# Designing a minibinder against a PqqD family protein

A tyrosine stands on one of the strands of our target, a PqqD family protein from Neisseriales. Around it lies a site built mainly from strands and loops, which an 80-residue minibinder is modelled to cover.

Target sequence: MTNNLTLTSSVQRKDKDVAETEFENNVILLHIEHGKYYNFNETSSDLWRWLQEVTTGENLAEQLHQKYDCSLAQSQSDVLNFLHELLRADLLIHKS

Starting binder: LIKELLGDESDSEAEKYVEAGMKLYRRFRRLKKSGAPEEVYEEVKEEFIKNYEEYEKKVKNGNKKYTPLIMLIYKLFMKN

Folding the sequences together gives this model.
Amino acid sequence: MTNNLTLTSSVQRKDKDVAETEFENNVILLHIEHGKYYNFNETSSDLWRWLQEVTTGENLAEQLHQKYDCSLAQSQSDVLNFLHELLRADLLIHKS
Amino acid sequence: LIKELLGDESDSEAEKYVEAGMKLYRRFRRLKKSGAPEEVYEEVKEEFIKNYEEYEKKVKNGNKKYTPLIMLIYKLFMKN
């Protein structure tokens, strides 16, 4: 876990060497050089799509909160966890 | 509400075909990038096509997790 990744950090998905497709609205990724593949659930697929532009965990959590009937606190926790997993998988650009 | 980033479908027969296809694509890409002769990397592409044909015979066309993955690898091969 990186010490500097917070909900206010500027983040964007890293899709270099990443091939992408969709099945029944779920995102499926192949990281070509790592030989890893990911099948995102509905909420992770939304987060991945929203990460196309530079954003923050705060913004992502608000978007989840608005779209799904979950608390903002839970959305913030889930987003931060997801961002950490993307960073570990080399799928996230952390700009600040 | 939000699930873990990675889903691992270990031990499924479909997964074995996807993993094999991915290894073949990485080899194909590296051979082309290194300037290997066409007959060399074309052999790798033909091996993938055989792998894909076996997938279609042995793994039903209704596998929701792995059929989209192997189809994506197929598209990557044909793009080049």
């Amino acid at each position: 876990m990186t010490n500097n990744l917070t909900l206010t950090s500027s983040v964007q998905r890293k899709d270099k060497d990443v091939a992408e497709t969709e099945f029944e609205n779920n995102v499926i990724l192949l990281h070509i050089e790592h030989g890893k593949y990911y099948n995102f659930n509905e909420t992770s697929s939304d987060l991945w799509r929203w990460l196309q532009e530079v954003t923050t965990g705060e913004n992502l959590a608000e978007q989840l909160h608005q779209k799904y009937d979950c608390s903002l606190a839970q959305s913030q926790s889930d987003v931060l966890n997801f961002l950490h997993e993307l960073l570990r998988a080399d799928l996230l650009i952390h700009k600040s | 509400l939000i699930k873990e980033l990675l889903g691992d479908e270990s031990d499924s027969e479909a997964e074995k075909y996807v993993e094999a296809g991915m290894k073949l694509y990485r080899r194909f890409r590296r051979l082309k990038k290194s300037g290997a002769p066409e007959e060399v990397y074309e052999e790798v592409k033909e091996e993938f096509i055989k792998n894909y044909e076996e997938y279609e015979k042995k793994v039903k066309n209704g596998n929701k997790k792995y059929t989209p993955l192997i189809m994506l690898i197929y598209k990557l091969f044909m793009k080049n």

Every structure here, and every effect on binding, is computed rather than measured.

The tyrosine is Y37. At the start, the binder's first helix runs past it toward target I32 and E33, its third helix lies across target A19, F23 and I28, and its N-terminal loop reaches target N41. All changes are in the binder. Each candidate is made from, and compared with, the working design, initially the starting binder.

## L1S/R26K/K65V/P68A

Problem: Does L1S/R26K/K65V/P68A weaken binding?

Solution: No, it is predicted to strengthen it. In the N-terminal loop, S1 makes a backbone hydrogen bond to target S44, where leucine only grazed the surface. K26 gives up target I32 but bonds to the backbone of E33. In the third helix, V65 settles against target F23 and N39, while A68 makes less contact than proline did. No single change can claim the gain, and all four enter the working design.

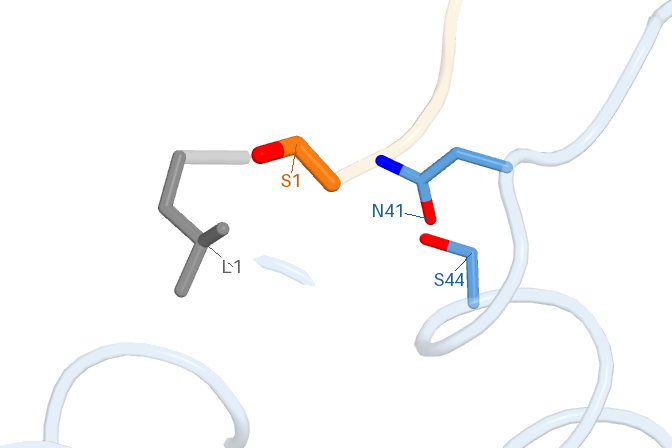
L1S near target N41 and S44, with the old binder laid onto the new pose; in the close-ups, old side chains are gray, new ones orange and target residues blue. These views use one predicted model apiece and draw its polar contacts as dashes; the description keeps to bonds found in a majority of the models.

## Y66M/A68Y

Problem: Does Y66M/A68Y leave binding intact?

Solution: Yes, it is essentially untouched in the prediction. M66 takes over the tyrosine's contact with target Y37, and the large Y68 spreads across target T21, E22 and F23. Added contact need not bring a gain, and the working design stands.

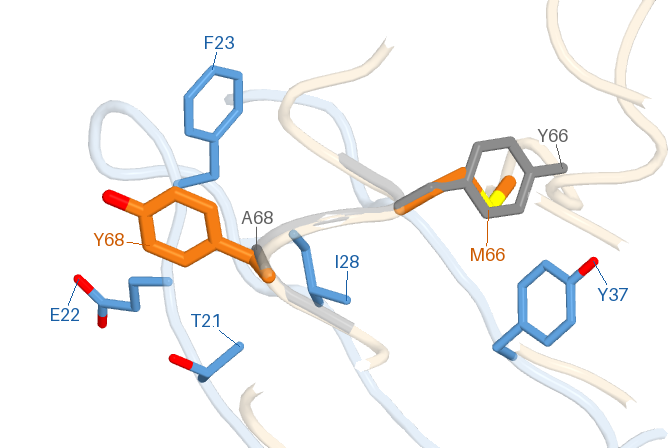
A68Y and Y66M with target T21, E22, F23, I28 and Y37.

## V18L/Y25W/K33F/A68S

Problem: In what direction, if any, would V18L/Y25W/K33F/A68S move binding?

Solution: Downward, by prediction. L18 and W25 keep their respective target partners, Y37 and I32, S68 is as marginal as alanine, and binder position 33 stays clear of the target. Binder E15 loses its hydrogen bond to Y37, perhaps because bulkier residues shift the first helix. We discard the candidate.

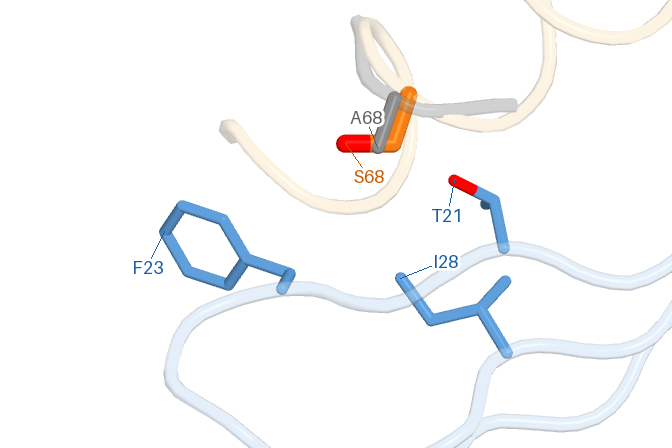
A68S with target T21, F23 and I28.

## K26R/V65E

Problem: Does K26R/V65E weaken binding?

Solution: No, modelled binding looks unaffected. R26 moves the backbone hydrogen bond from target E33 to I32. E65 still leans on target F23 and now bonds to N39. These look like even trades, and neither is adopted.

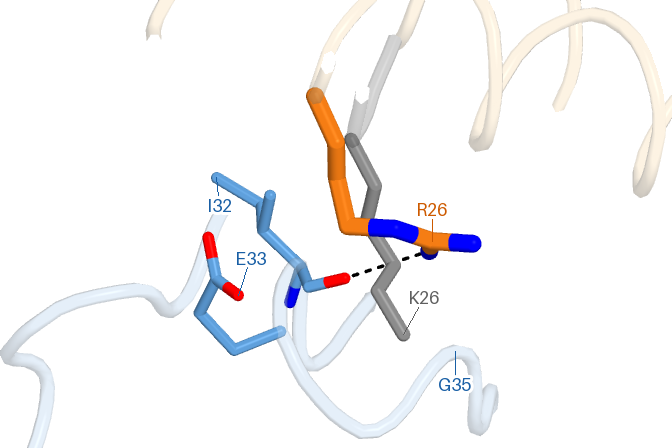
K26R with target I32, E33 and G35.

## S1P/K3H

Problem: Does S1P/K3H leave binding intact?

Solution: Yes, predicted binding is much the same. P1 loses the bond to target S44, but H3 nestles against target Y38 and F40 and hydrogen-bonds to E85. Binder I2 and E4 add backbone bonds to target N41 and N39. The loop seems to have more than one workable arrangement, and we keep the existing one.

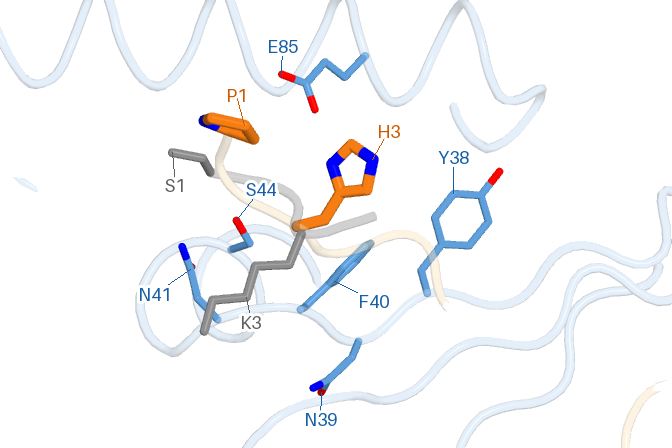
K3H and S1P with target Y38, N39, F40, N41, S44 and E85.

## L5M/Y25V

Problem: Which way, if at all, would L5M/Y25V move binding?

Solution: Downward, the model says. Binder L5 lay against target Y37 and N39, whereas methionine only brushes N39. V25 loses target I32, probably because it lacks the ring's reach. Either loss of nonpolar contact could matter, and both changes are dropped.

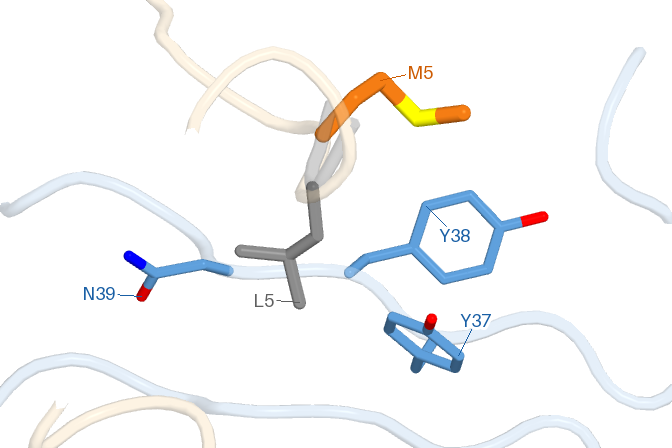
L5M with target Y37, Y38 and N39.

## E9I/E15I/Y25D/L69M

Problem: Does E9I/E15I/Y25D/L69M weaken binding?

Solution: Yes, severely in the prediction. The model cannot place this binder reliably, so we can reason only from the old contacts. Isoleucine cannot reproduce E15's hydrogen bond to target Y37, aspartate is a poor partner for the hydrophobic target I32, and L69 had rested on target I28 and Y37. Binder E9 had no lasting contact. The working design is unchanged.

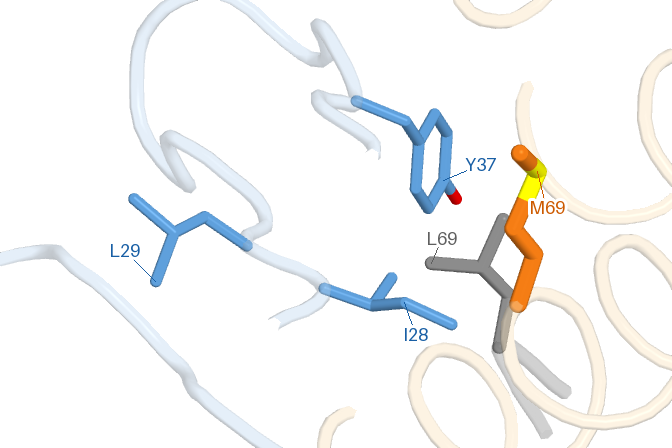
L69M with target I28, L29 and Y37.

## R29I/L72V

Problem: Does R29I/L72V leave binding intact?

Solution: No, it is predicted to impair binding. Binder R29 formed a salt bridge with target D17 and touched I32, and isoleucine does neither. The shorter V72 keeps target A19 and T21 but loses E20. Both positions plausibly need reach, and we retain the original residues.

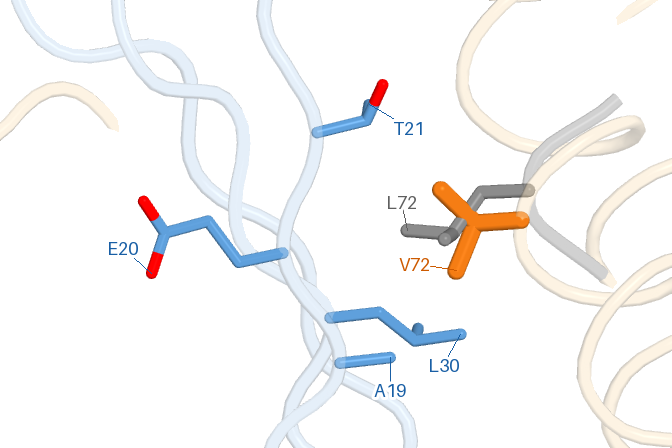
L72V with target A19, E20, T21 and L30.

## R29Y/V65T

Problem: In what direction, if any, would R29Y/V65T move binding?

Solution: In neither; computed binding stays put. Y29 hydrogen-bonds to target D17 and lies against I32 and E33, suggesting that a long hydrogen-bond donor can serve here without a charge. T65 keeps target N39 but loses F23, and binder E19 replaces E15 as the hydrogen-bond partner of target Y37. Nothing is carried forward.

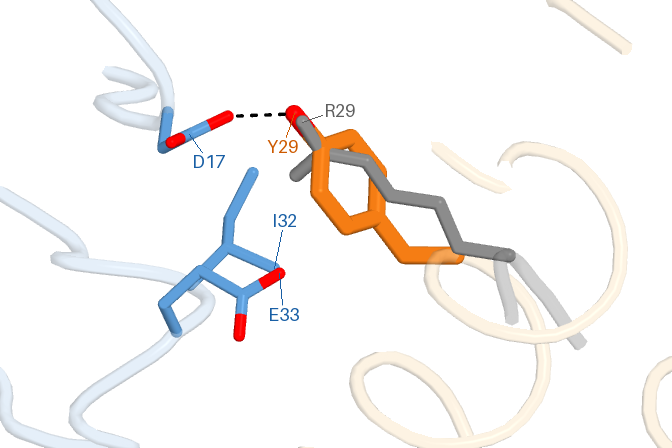
R29Y with target D17, I32 and E33.

## K64P/M71N

Problem: Does K64P/M71N weaken binding?

Solution: No, it strengthens predicted binding. P64 meets target F23 just as lysine did, and position 71 has no lasting target contact before or after. The contacts do not explain the gain, although proline may steady the start of the third helix. Both changes join the working design.

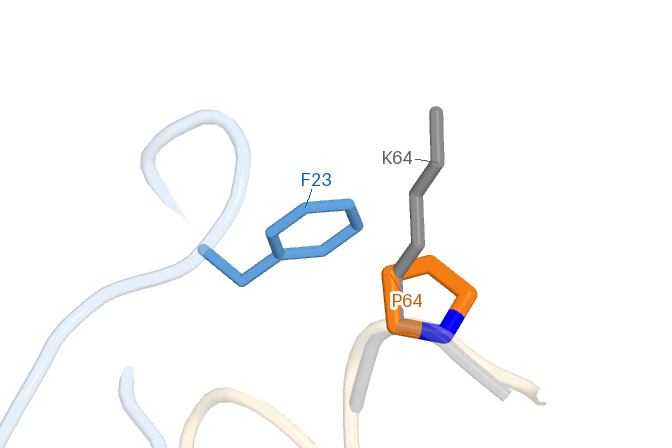
K64P with target F23.

## E15L/L76Q

Problem: Does E15L/L76Q leave binding intact?

Solution: No, modelled binding is badly impaired. L15 cannot hydrogen-bond to target Y37 and scarcely reaches it. Q76 still meets target A19, but offers a polar amide to a methyl group. Binder K26 also loses its hold on target E33. Each change looks chemically mismatched, and neither is kept.

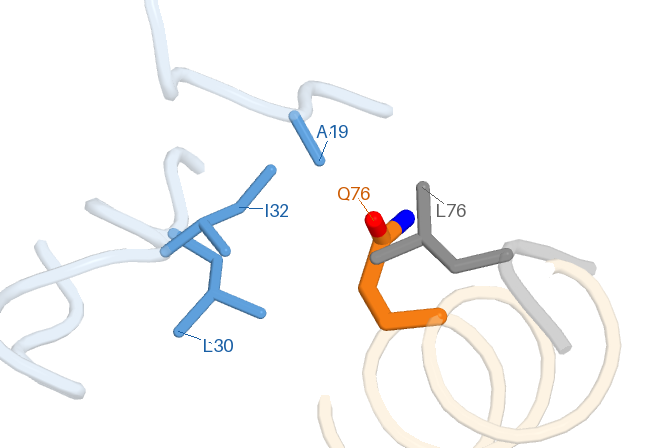
L76Q with target A19, L30 and I32.

## M22A/K75R

Problem: Which way, if at all, would M22A/K75R move binding?

Solution: Upward, by prediction. Binder M22 touched target L30, G35 and Y37, while alanine only skims L30. R75 gains a hydrogen bond to target T21 that lysine did not make. The new bond, relief of crowding at position 22, or both could be responsible. This candidate becomes the working design.

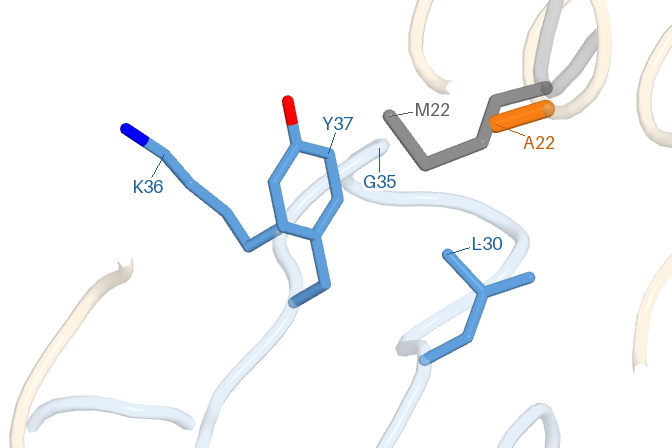
M22A with target L30, G35, K36 and Y37.

## E4N/L5F/K26R/A68D

Problem: Does E4N/L5F/K26R/A68D weaken binding?

Solution: Yes, the predicted loss is large. N4 gives up the salt bridge to target K36 and the contact with Y38, and F5 only grazes target Y37 and N39, where leucine sat snugly. R26 lacks lysine's bond to the target E33 backbone, and D68 puts a charge against target F23. The loosened loop is one plausible cause, and we set the candidate aside.

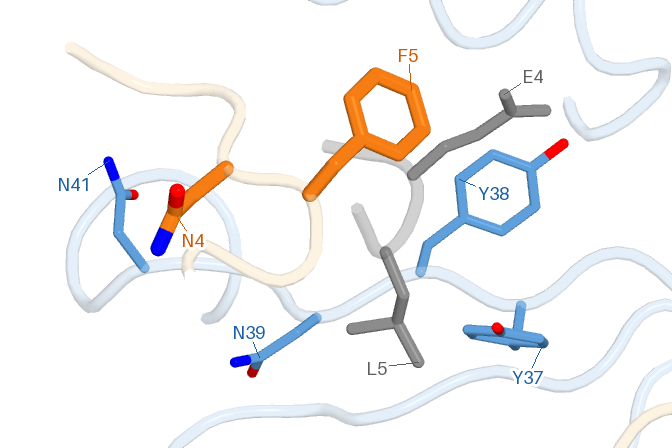
E4N and L5F near target Y37, Y38, N39 and N41, with the old binder laid onto the new pose.

## V65A/A68V

Problem: Does V65A/A68V leave binding intact?

Solution: No, computed binding falls sharply. V65 rested on target I28 and N39, and alanine keeps only a faint touch on I28. V68 gains contact with target F23 and I28, evidently without compensating. Size alone at 68 is an unlikely explanation, since tyrosine was tolerated earlier, so the lost contact at 65 may matter more. The working design stands.

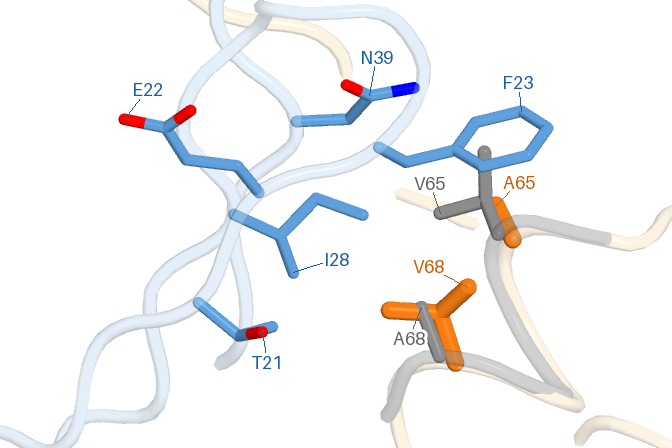
A68V and V65A with target T21, E22, F23, I28 and N39.

## K3Q/Y25F/K26R/R29E

Problem: In what direction, if any, would K3Q/Y25F/K26R/R29E move binding?

Solution: Downward, in the model. F25 and R26 both touch target I32, but E29 forfeits salt bridges to target D17 and E33, whose charge it now shares. Q3 loses the backbone pairing with target N39, and binder E4 and L5 shed contacts too. Charge reversal and a slipping loop are both suspects, and none of the changes is retained.

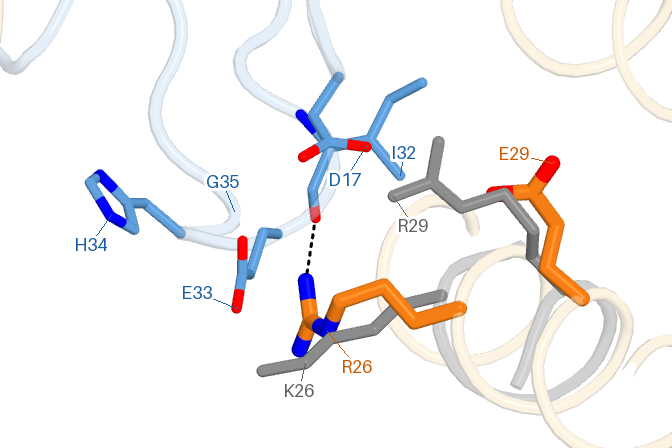
K26R and R29E with target D17, I32, E33, H34 and G35.

## K26R/L72F

Problem: Does K26R/L72F weaken binding?

Solution: Yes, predicted binding is far weaker. F72 touches target A19, E20 and T21 as leucine did, but binder I73 loses target L30. R26 lacks the backbone bond to target E33, and binder R29 loses its salt bridge to that residue. K26R was tolerated earlier alongside V65E, so the ring at 72 may be displacing the helix. We discard the pair.

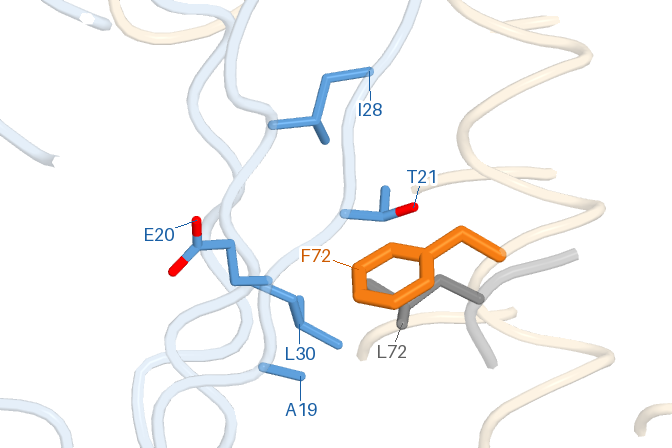
L72F with target A19, E20, T21, I28 and L30.

## R29I/L72V

Problem: In the present working design, does R29I/L72V leave binding intact?

Solution: No, and the predicted damage is now large. I29 gives up salt bridges to both target D17 and E33, along with the I32 contact. V72 keeps only target T21. More contacts are lost than before, which may explain the steeper fall. Again we keep arginine and leucine.

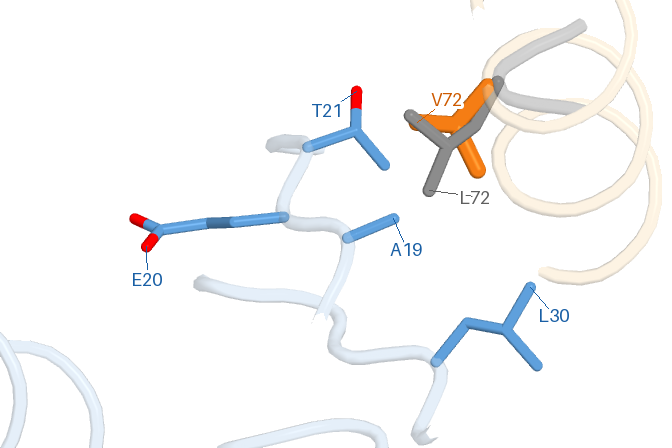
L72V with target A19, E20, T21 and L30.

## S1N/L76S

Problem: Which way, if at all, would S1N/L76S move binding?

Solution: Steeply downward, by prediction. N1 trades the backbone bond to target S44 for bonds to N41 and T43. S76 hardly reaches target A19, while binder I73 loses target L30 and R29 loses its bridge to target E33. Position 1 accepted proline earlier, alongside K3H, so losing leucine at 76 is the likelier cause. The candidate is not adopted.

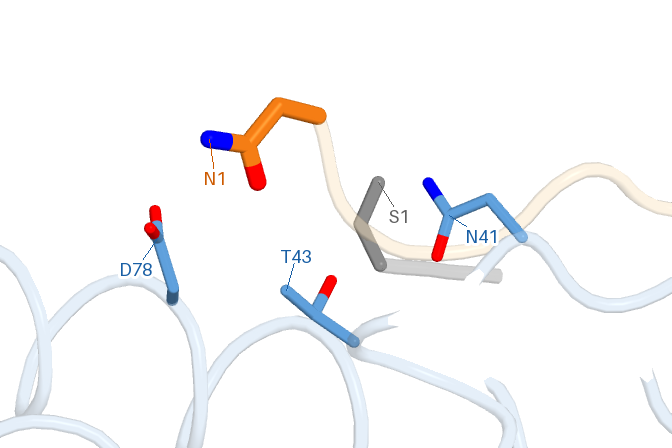
S1N near target N41, T43 and D78, with the old binder laid onto the new pose.

## The final design

The best design overall is the one reached with M22A/K75R, which also carries L1S/R26K/K65V/P68A and K64P/M71N. It is predicted to bind far better than the starting binder, and its interface is modelled with confidence.

Final binder: SIKELLGDESDSEAEKYVEAGAKLYKRFRRLKKSGAPEEVYEEVKEEFIKNYEEYEKKVKNGNPVYTALINLIYRLFMKN

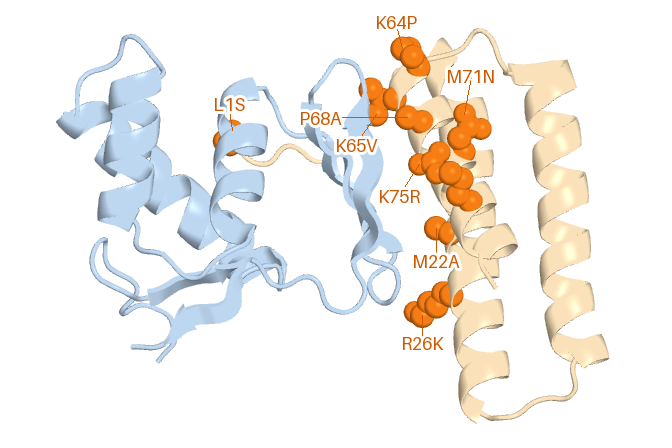
The whole final complex, with the target pale blue, the binder pale orange and side chains that differ from the start as orange spheres.

## What this target wants

Every candidate combined changes, so these preferences are inferences. The predictions favor an N-terminal loop laid along the target strand, with binder K3 pairing its backbone with N39, an acidic E4 facing K36, and L5 against Y37. Binder I2 adds hydrophobic contact with target Y38, F40, F82 and L86, though it was never varied.

In the first helix, they favor a hydrogen-bond partner for target Y37, such as E15, and Y25 against target I32. Position 29 suits a long donor, arginine or tyrosine, facing target D17 and E33, with basic K26 and R30 nearby. Alanine suffices at 22.

In the third helix, they favor P64 on target F23, a side chain at 65 that reaches target N39, and R75 bonding to target T21. Leucines at 69, 72 and 76 cover the target strands from I28 and Y37 across to A19.

The predictions argue against nonpolar residues at 15, isoleucine or an acid at 29, and alanine at 65. They also discourage replacing L5 or Y25, shrinking or enlarging L72, and putting a polar side chain at 76.